# Side-chain requirements of a minibinder for a Bacteroidota peroxiredoxin

The site considered here, on a thioredoxin-dependent peroxiredoxin from Bacteroidota, poses a problem of mixed chemistry. Nonpolar side chains lie among lysines, arginines and polar loops, so a partner must cover hydrophobic surface while replacing the hydrogen bonds that neighbouring groups make with water.

The target sequence is: MVTLKEGDKAPSFSSTDQDGKKISLADYKGKKVVLYFYSEAGSPTCTIESCNLRDNYGSLTKNGFEVVGVSPDSEMVQKKFETKYKLPFPLIADTTHEVLEKYGVWDQKKLFGREYMGVLRTTFVIDEKGVIRKIFSKPKNKAHAEEILASFS

The starting design, a helical minibinder of 94 residues, is: SIFDEMIRGIREAEDVDLDDEADAGYRMLRQLDGFGLRGDPRVRRWRRRMRRFLERSDDVETPEDHRRFHREIVRLAVPLLRRLERAVRRALGQ

A model of the two together, with the target as the first chain:
């Protein structure tokens, strides 16, 4: 369950991206970060969301945003996802669920009468000082970058 | 059975996340593919409708639109769950 609120300090993290490269929140001091959490690399909705962010990456970076994706998928799966869809940003392979749990997005879900642990698709926009400025608890798929940019206009 | 529980859960569901439903439906399509059913006319039709749904999912703004889309997904998914159940039972010798 997401208990973080706008104005909170974003939880720290240190993890690896799809290339095995170390990545931490501290690396982004002085930059705004779109930290988006998705449930499954390659699923239809996560693909549309990621491709929307890709297609608007120029506009996001022009407005001072870096983009970082997070899912429980392995480095190998994240790498295949990045390569297939030419995603221009790092994808954290949170196989231990540590980052997901710190952000409160690893939770029990129910679908088709079955309960399972999964990712609450959520986007945190974190400012240059590491403070959460926006939380999108129901991010759009095809218009996610647009709603992010509009919220800061 | 597990399939009976799933179908009951789908029919009784309230406040369903349509993105979760669509992604779960895609997982079901992958399972059907694994049983050699990719060419099945109902599987192909449902895949087409899921693609169309995904193209329009951000446009679901009202509770009525949400319920309409959910009912469409459910109507098409139940017969395919029964098809998957039969394929699984055959593979298990049941």
């Amino acid at each position: 369950m997401v208990t973080l609120k706008e104005g909170d300090k974003a939880p720290s993290f240190s993890s690896t991206d799809q290339d095995g490269k170390k990545i931490s929140l501290a690396d982004y001091k002085g930059k705004k970060v779109v930290l988006y959490f998705y449930s499954e690399a390659g699923s239809p909705t996560c693909t549309i969301e990621s491709c929307n962010l890709r297609d608007n990456y120029g506009s996001l970076t022009k407005n001072g945003f870096e983009v970082v994706g997070v899912s429980p998928d392995s480095e190998m799966v994240q790498k295949k996802f990045e390569t297939k869809y030419k995603l221009p940003f790092p994808l954290i392979a949170d196989t231990t669920h540590e980052v997901l749990e710190k952000y409160g997005v690893w939770d029990q879900k129910k679908l088709f009468g079955r309960e399972y642990m999964g990712v609450l698709r959520t986007t945190f926009v974190i400012d240059e000082k590491g403070v959460i400025r926006k939380i999108f608890s129901k991010p759009k798929n095809k218009a996610h970058a647009e709603e992010i940019l509009a919220s800061f206009s | 059975s597990i399939f009976d529980e799933m179908i009951r859960g789908i029919r009784e569901a309230e406040d369903v996340d349509l993105d979760d439903e669509a992604d779960a439906g895609y997982r079901m399509l992958r399972q059907l593919d694994g049983f050699g059913l990719r060419g099945d006319p109902r599987v192909r039709r449902w895949r087409r409708r899921m693609r169309r749904f995904l193209e329009r999912s951000d446009d679901v703004e009202t509770p009525e639109d949400h319920r309409r889309f959910h009912r469409e997904i459910v109507r098409l998914a139940v017969p395919l769950l029964r098809r998957l159940e039969r394929a699984v039972r055959r593979a298990l010798g049941q």

All structures and effects on binding described here are computed, reflecting how a predictive model judges the interface, and none is measured. Each trial edits the current lead and is compared with it. Target residues are labelled as such; all others belong to the binder.

## The polar contacts of helices 2 and 3 and their surroundings

In trial 1, Asp58Tyr gives a predicted loss. Asp58, on helix 3, hydrogen-bonds to the backbone of target loop residues Asn141, Lys142 and Ala143. Tyrosine lies against target Ile48 and Lys142 but makes none of these bonds, and Ser57 loses its bond to target Asn141. A compact carboxylate, well suited to backbone NH groups, probably fits this loop better than a ring.

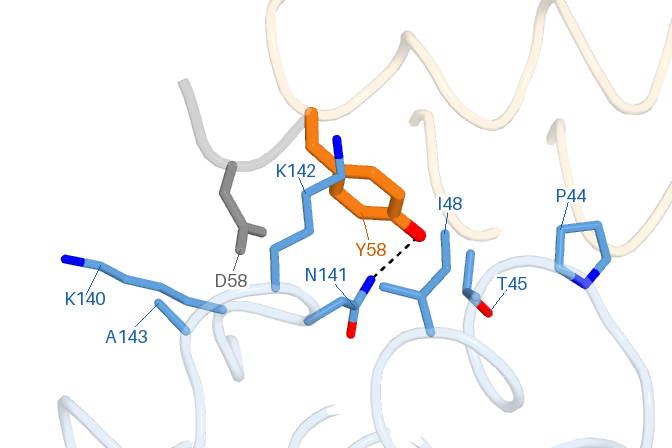
Asp58Tyr beside target Ile48 and Lys140 to Ala143, with the old side chain gray, the new one orange and target residues blue. The close-ups each come from a single predicted structure, whose polar contacts are dashed; only those that persist from model to model count as bonds in the text.

With Val16Lys + Asp19Ser in trial 2, the modelled interface deteriorates. On helix 2, serine keeps the contact with target Thr45 and the hydrogen bond to target Asn141, but gives up the salt bridge to target Arg121. Loop position 16 only grazes the target in either form, making the shorter residue 19 the likelier cause, though neither edit is isolated.

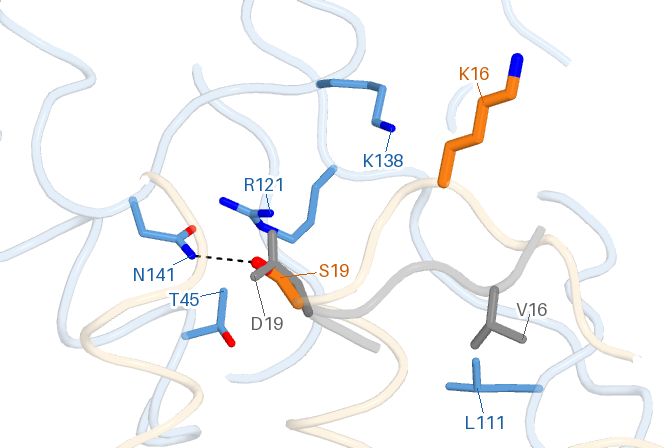
Val16Lys + Asp19Ser among target Thr45, Leu111, Arg121, Lys138 and Asn141.

Trial 3, Asp23Ser + Glu55Phe, brings a predicted loss. Asp23, on helix 2, hydrogen-bonds to target Ser43 and Thr45, including the latter's backbone, whereas serine hardly reaches them. Phe55, on helix 3, retains a backbone hydrogen bond to target Lys142 and adds contact with target Ile48. The broken polar network plausibly outweighs that addition.

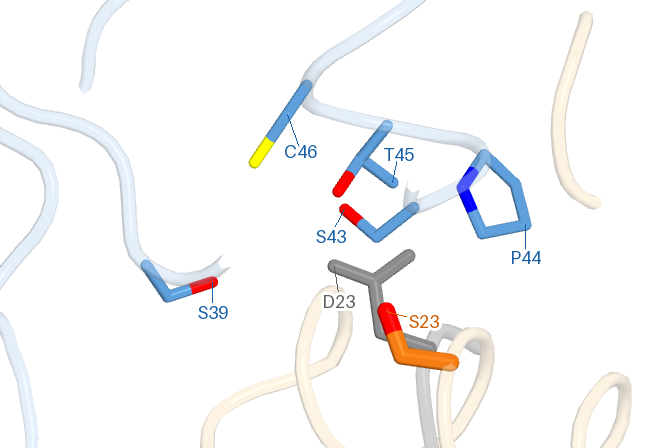
Asp23Ser near target Ser43, Pro44 and Thr45.

The modelled interface deteriorates with Asp58Lys in trial 4. Lysine touches only target Lys142, and the hydrogen bonds from positions 57 and 58 disappear. Its ammonium group cannot accept backbone hydrogen bonds and is probably unwelcome beside the loop's own lysines.

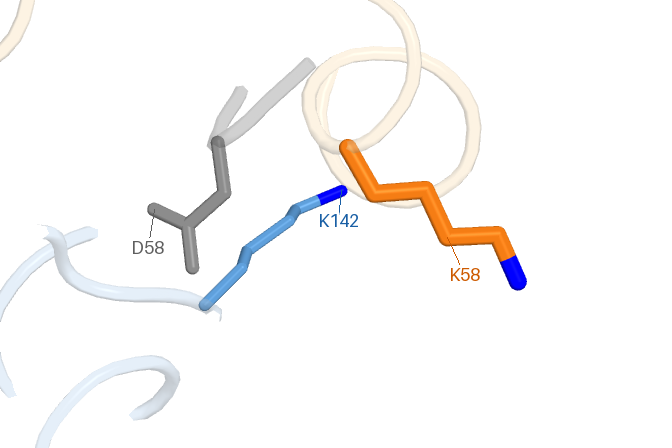
Asp58Lys beside target Lys142, with the old binder laid onto the new pose.

Ile2Glu, in trial 5, leaves the modelled interface about level and is not retained. This helix 1 position loses its contact with target Arg114, and glutamate forms no steady salt bridge in exchange. The contact therefore seems dispensable.

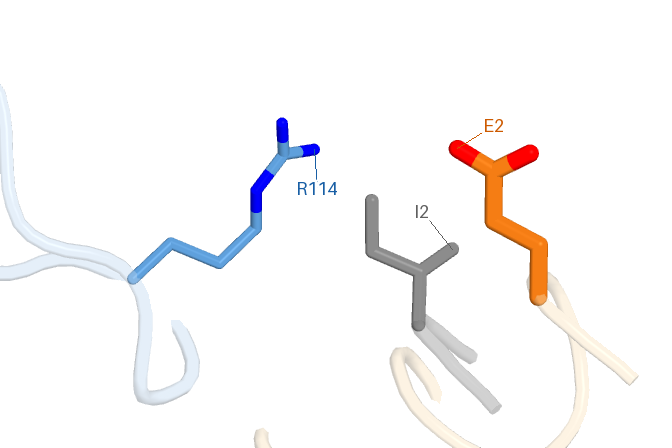
Ile2Glu with target Arg114.

Trial 6 combines Leu54Asn + Asp58Met, for a predicted loss. On helix 3, asparagine largely surrenders leucine's contact with target Pro44. Methionine rests against target Thr45, Ile48 and Asn141, but the loop's hydrogen bonds to positions 57 and 58 vanish. Either edit could be responsible.

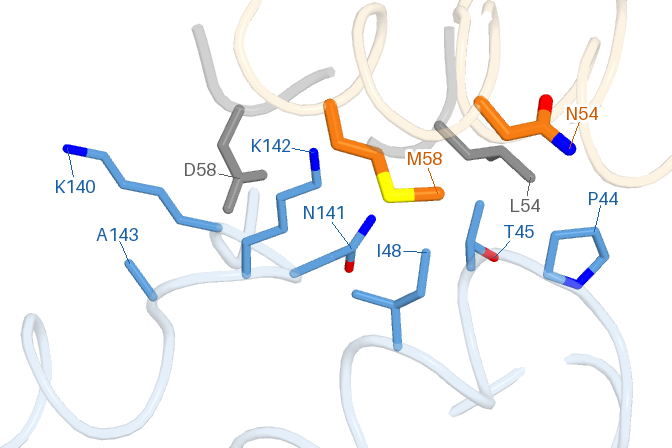
Leu54Asn + Asp58Met near target Pro44, Thr45, Ile48 and Asn141.

Glu21Gln + Ser57Val, in trial 7, makes little predicted difference and is set aside. Position 21, on helix 2, withdraws from target Phe112, which Met28 now meets. Valine cannot reproduce serine's hydrogen bond to target Asn141, but Asp58 gains one there while losing its bond to target Ala143. These exchanges may roughly cancel.

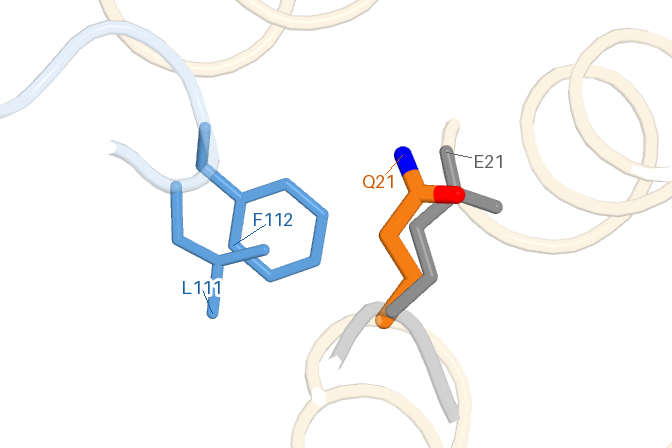
Glu21Gln beside target Leu111 and Phe112.

In trial 8, Asp20Val + Asp58Glu produces a predicted loss. Valine, on helix 2, stays against target Leu111 but forfeits the salt bridge to target Lys109. Glutamate holds the backbone of target Asn141 and Lys142 but misses target Ala143, and Ser57 loses its hydrogen bond. Length may matter at position 58 as well as charge, although the missing salt bridge could also explain the result.

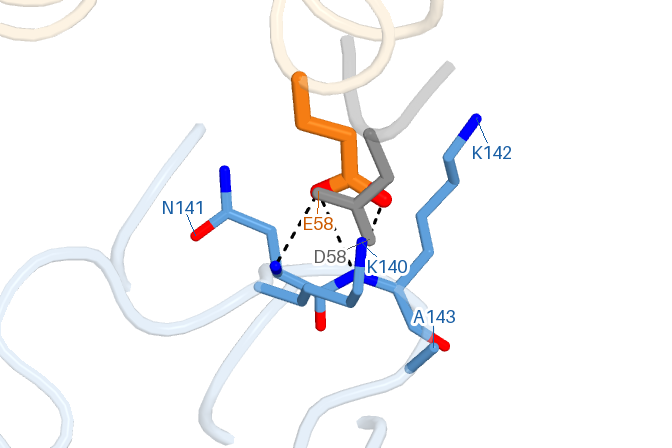
Asp58Glu at the target loop from Lys140 to Ala143.

## Around target Pro44, Thr45 and Phe112

With Tyr26Phe in trial 9, the modelled interface improves, and this variant becomes the current lead. Either ring, projecting from helix 2, lies against target Pro44. Removing the hydroxyl may lower the cost of shedding water beside this nonpolar residue. Elsewhere, Glu55 gains a salt bridge to target Lys142 and Met6 leaves target Arg114, so the benefit need not be wholly local.

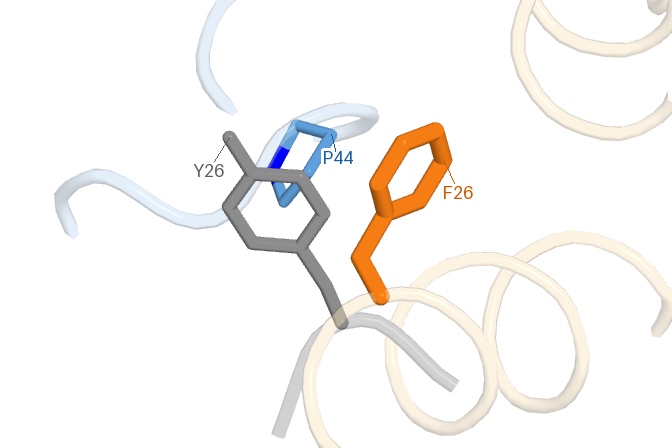
Tyr26Phe against target Pro44.

Trial 10, Ile10Lys + Ser57Phe, yields a predicted loss. Lysine, on helix 1, still meets target Phe112 but brings a charge to a hydrophobic contact. Phenylalanine abandons the hydrogen bond to target Asn141, without the replacement seen in trial 7. Both may contribute.

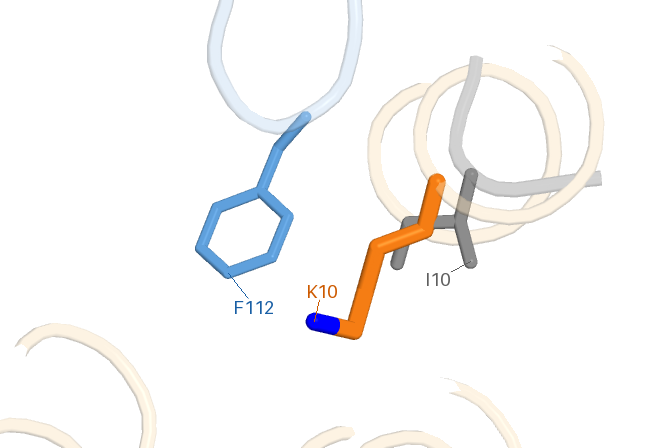
Ile10Lys against target Phe112.

The modelled interface deteriorates under Asp17Trp + Asp19Ser in trial 11. The loop tryptophan gains contact with target Lys109 and Leu120, while Ser19 keeps target Thr45 but loses both target Arg121 and Asn141. Together with trial 2, this suggests that serine is too short here, although it is never tested alone.

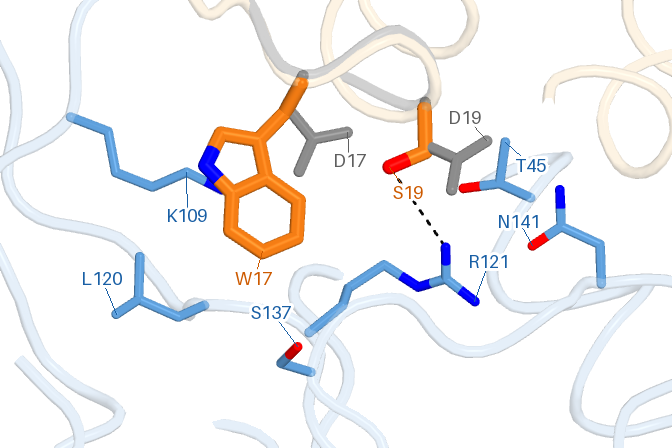
Asp17Trp + Asp19Ser among target Thr45, Lys109, Leu120, Arg121 and Asn141.

Ile10Leu + Ala22Val gives a predicted gain in trial 12, and both edits are carried forward. Leucine preserves the nonpolar contact with target Phe112. On helix 2, valine settles against target Thr45, which alanine scarcely reaches. Filling that gap is a reasonable explanation, but a better leucine fit cannot be excluded.

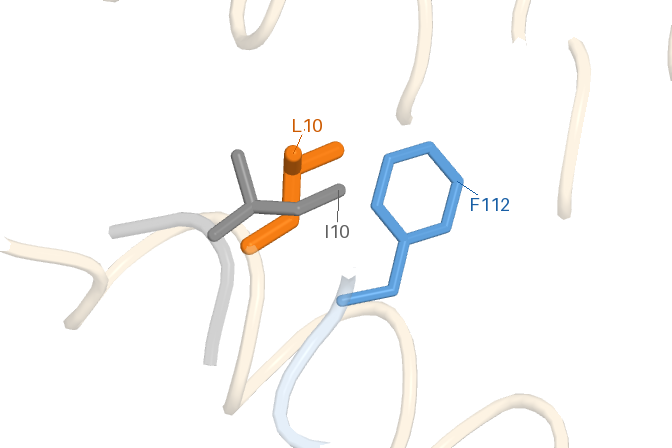
Ile10Leu against target Phe112.

Trial 13, Arg27Asn + Leu54Tyr, results in a predicted loss. Asparagine removes the salt bridge between helix 2 and target Glu40. Leu54 by now touches target Pro44, Thr45 and Ile48; with tyrosine there, both it and Val22 lose the threonine. Lost charge pairing, an awkwardly large ring, or both may be responsible.

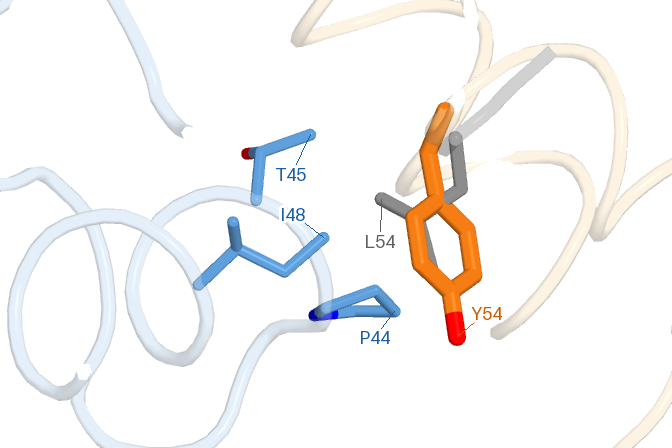
Leu54Tyr beside target Pro44, Thr45 and Ile48.

In trial 14, Asp19Asn + Ala77Leu improves the modelled interface, and the pair enters the current lead. Asparagine loses the salt bridge to target Arg121 yet, unlike serine, stays against that residue, also keeping its contact with target Thr45 and hydrogen bond to target Asn141. Size and polarity may thus matter more than charge. Position 77, on helix 4, makes no lasting target contact in either form, and the contacts do not explain the gain.

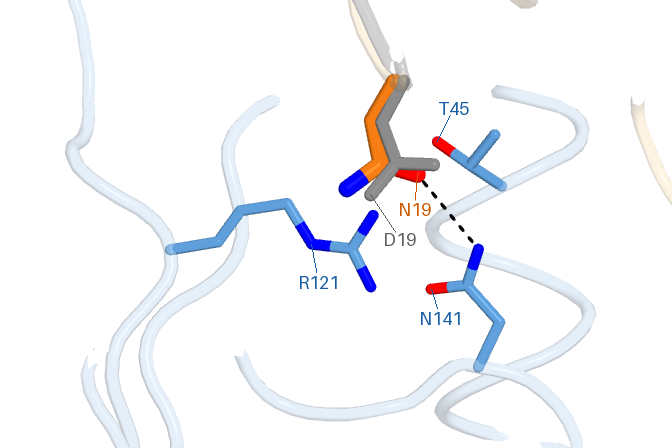
Asp19Asn among target Thr45, Arg121 and Asn141.

## The rim of the interface and helix 4

Glu5His, in trial 15, leaves the modelled interface essentially unchanged and is not kept. Glutamate on helix 1 only skims target Phe112, and histidine does little more beside target Phe112 and Gly113, consistent with a peripheral position.

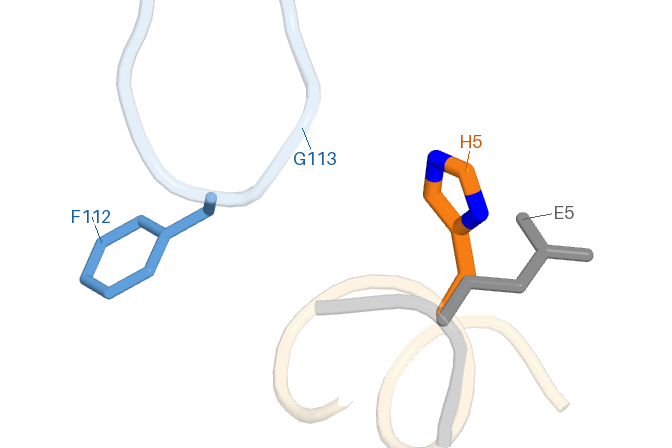
Glu5His near target Phe112 and Gly113.

Trial 16, Asp17Pro + Leu81Pro, causes a large predicted loss. In the current lead, Asp17 forms a salt bridge with target Lys109 and Leu81 touches target Phe112. Both contacts disappear, as do those of Asp20 with target Leu111 and Tyr116. Proline restricts the backbone and lacks an amide hydrogen, so distortion of helix 4 or the loop may compound the damage.

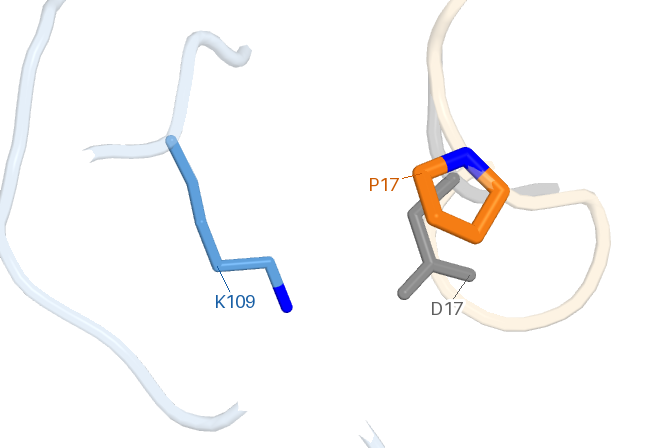
Asp17Pro near target Lys109.

With Glu5Val + Met6Trp in trial 17, the modelled interface holds about steady, and the current lead stands. Position 5 remains marginal, tryptophan takes over methionine's contact from helix 1 to target Phe112, and Met28 joins it. Extra bulk here brings no evident advantage.

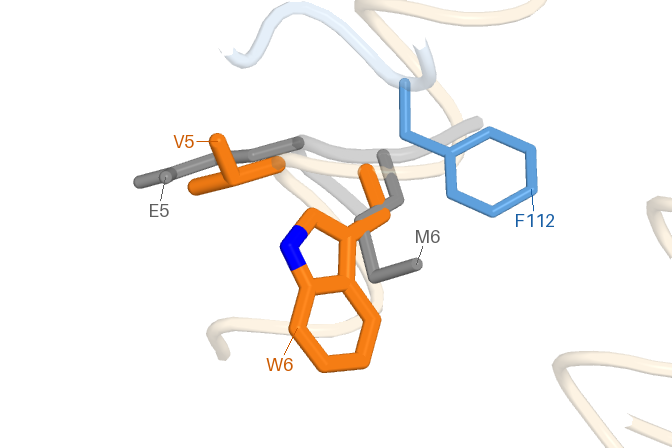
Glu5Val + Met6Trp beside target Phe112.

Glu55Asp + Glu72Ala, in trial 18, is predicted to be roughly neutral and is not adopted. Aspartate forms a salt bridge with target Lys142, which Glu55 only brushes in the current lead, while position 72 on helix 4 has no steady target partner. Competition from water may limit the new ion pair's value.

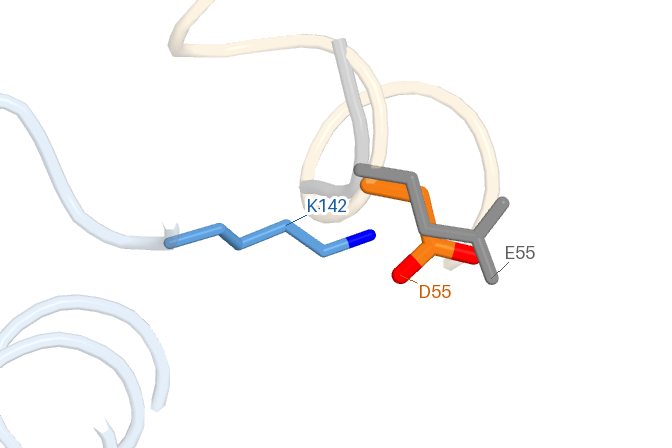
Glu55Asp beside target Lys142.

## The interface as a whole

The best design overall carries Ile10Leu + Asp19Asn + Ala22Val + Tyr26Phe + Ala77Leu. It shows a large predicted gain over the start, and its interface is modelled with confidence.

Its sequence is: SIFDEMIRGLREAEDVDLNDEVDAGFRMLRQLDGFGLRGDPRVRRWRRRMRRFLERSDDVETPEDHRRFHREIVRLLVPLLRRLERAVRRALGQ

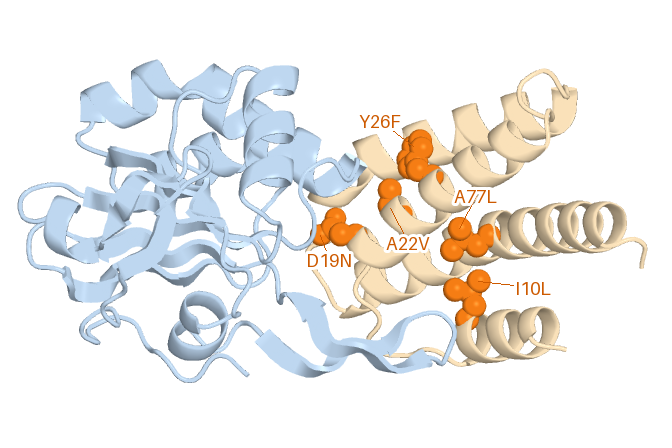
The final complex, with the target pale blue, the binder pale orange and side chains that differ from the start as orange spheres.

The predictions favor short polar side chains where the target offers hydrogen bonds. The clearest case is Asp58, at the backbone of target Asn141 to Ala143. Paired edits also support Asp23 at target Ser43 and Thr45, and asparagine or aspartate at position 19 beside target Arg121. Salt bridges from Asp17 and Asp20 to target Lys109, and from Arg27 to target Glu40, appear worth preserving, though none is tested alone.

Around these, the predictions favor nonpolar cover: Phe26 on target Pro44, Val22 on target Thr45, Leu54 across both and target Ile48, and Met6, Leu10 and Leu81 around target Phe112. Positions 2, 5 and 55 look more tolerant. The predictions argue against bulky or positive residues at 58 and, from paired edits only, against serine at 19 or 23, lysine at 10, and proline at 17 or 81.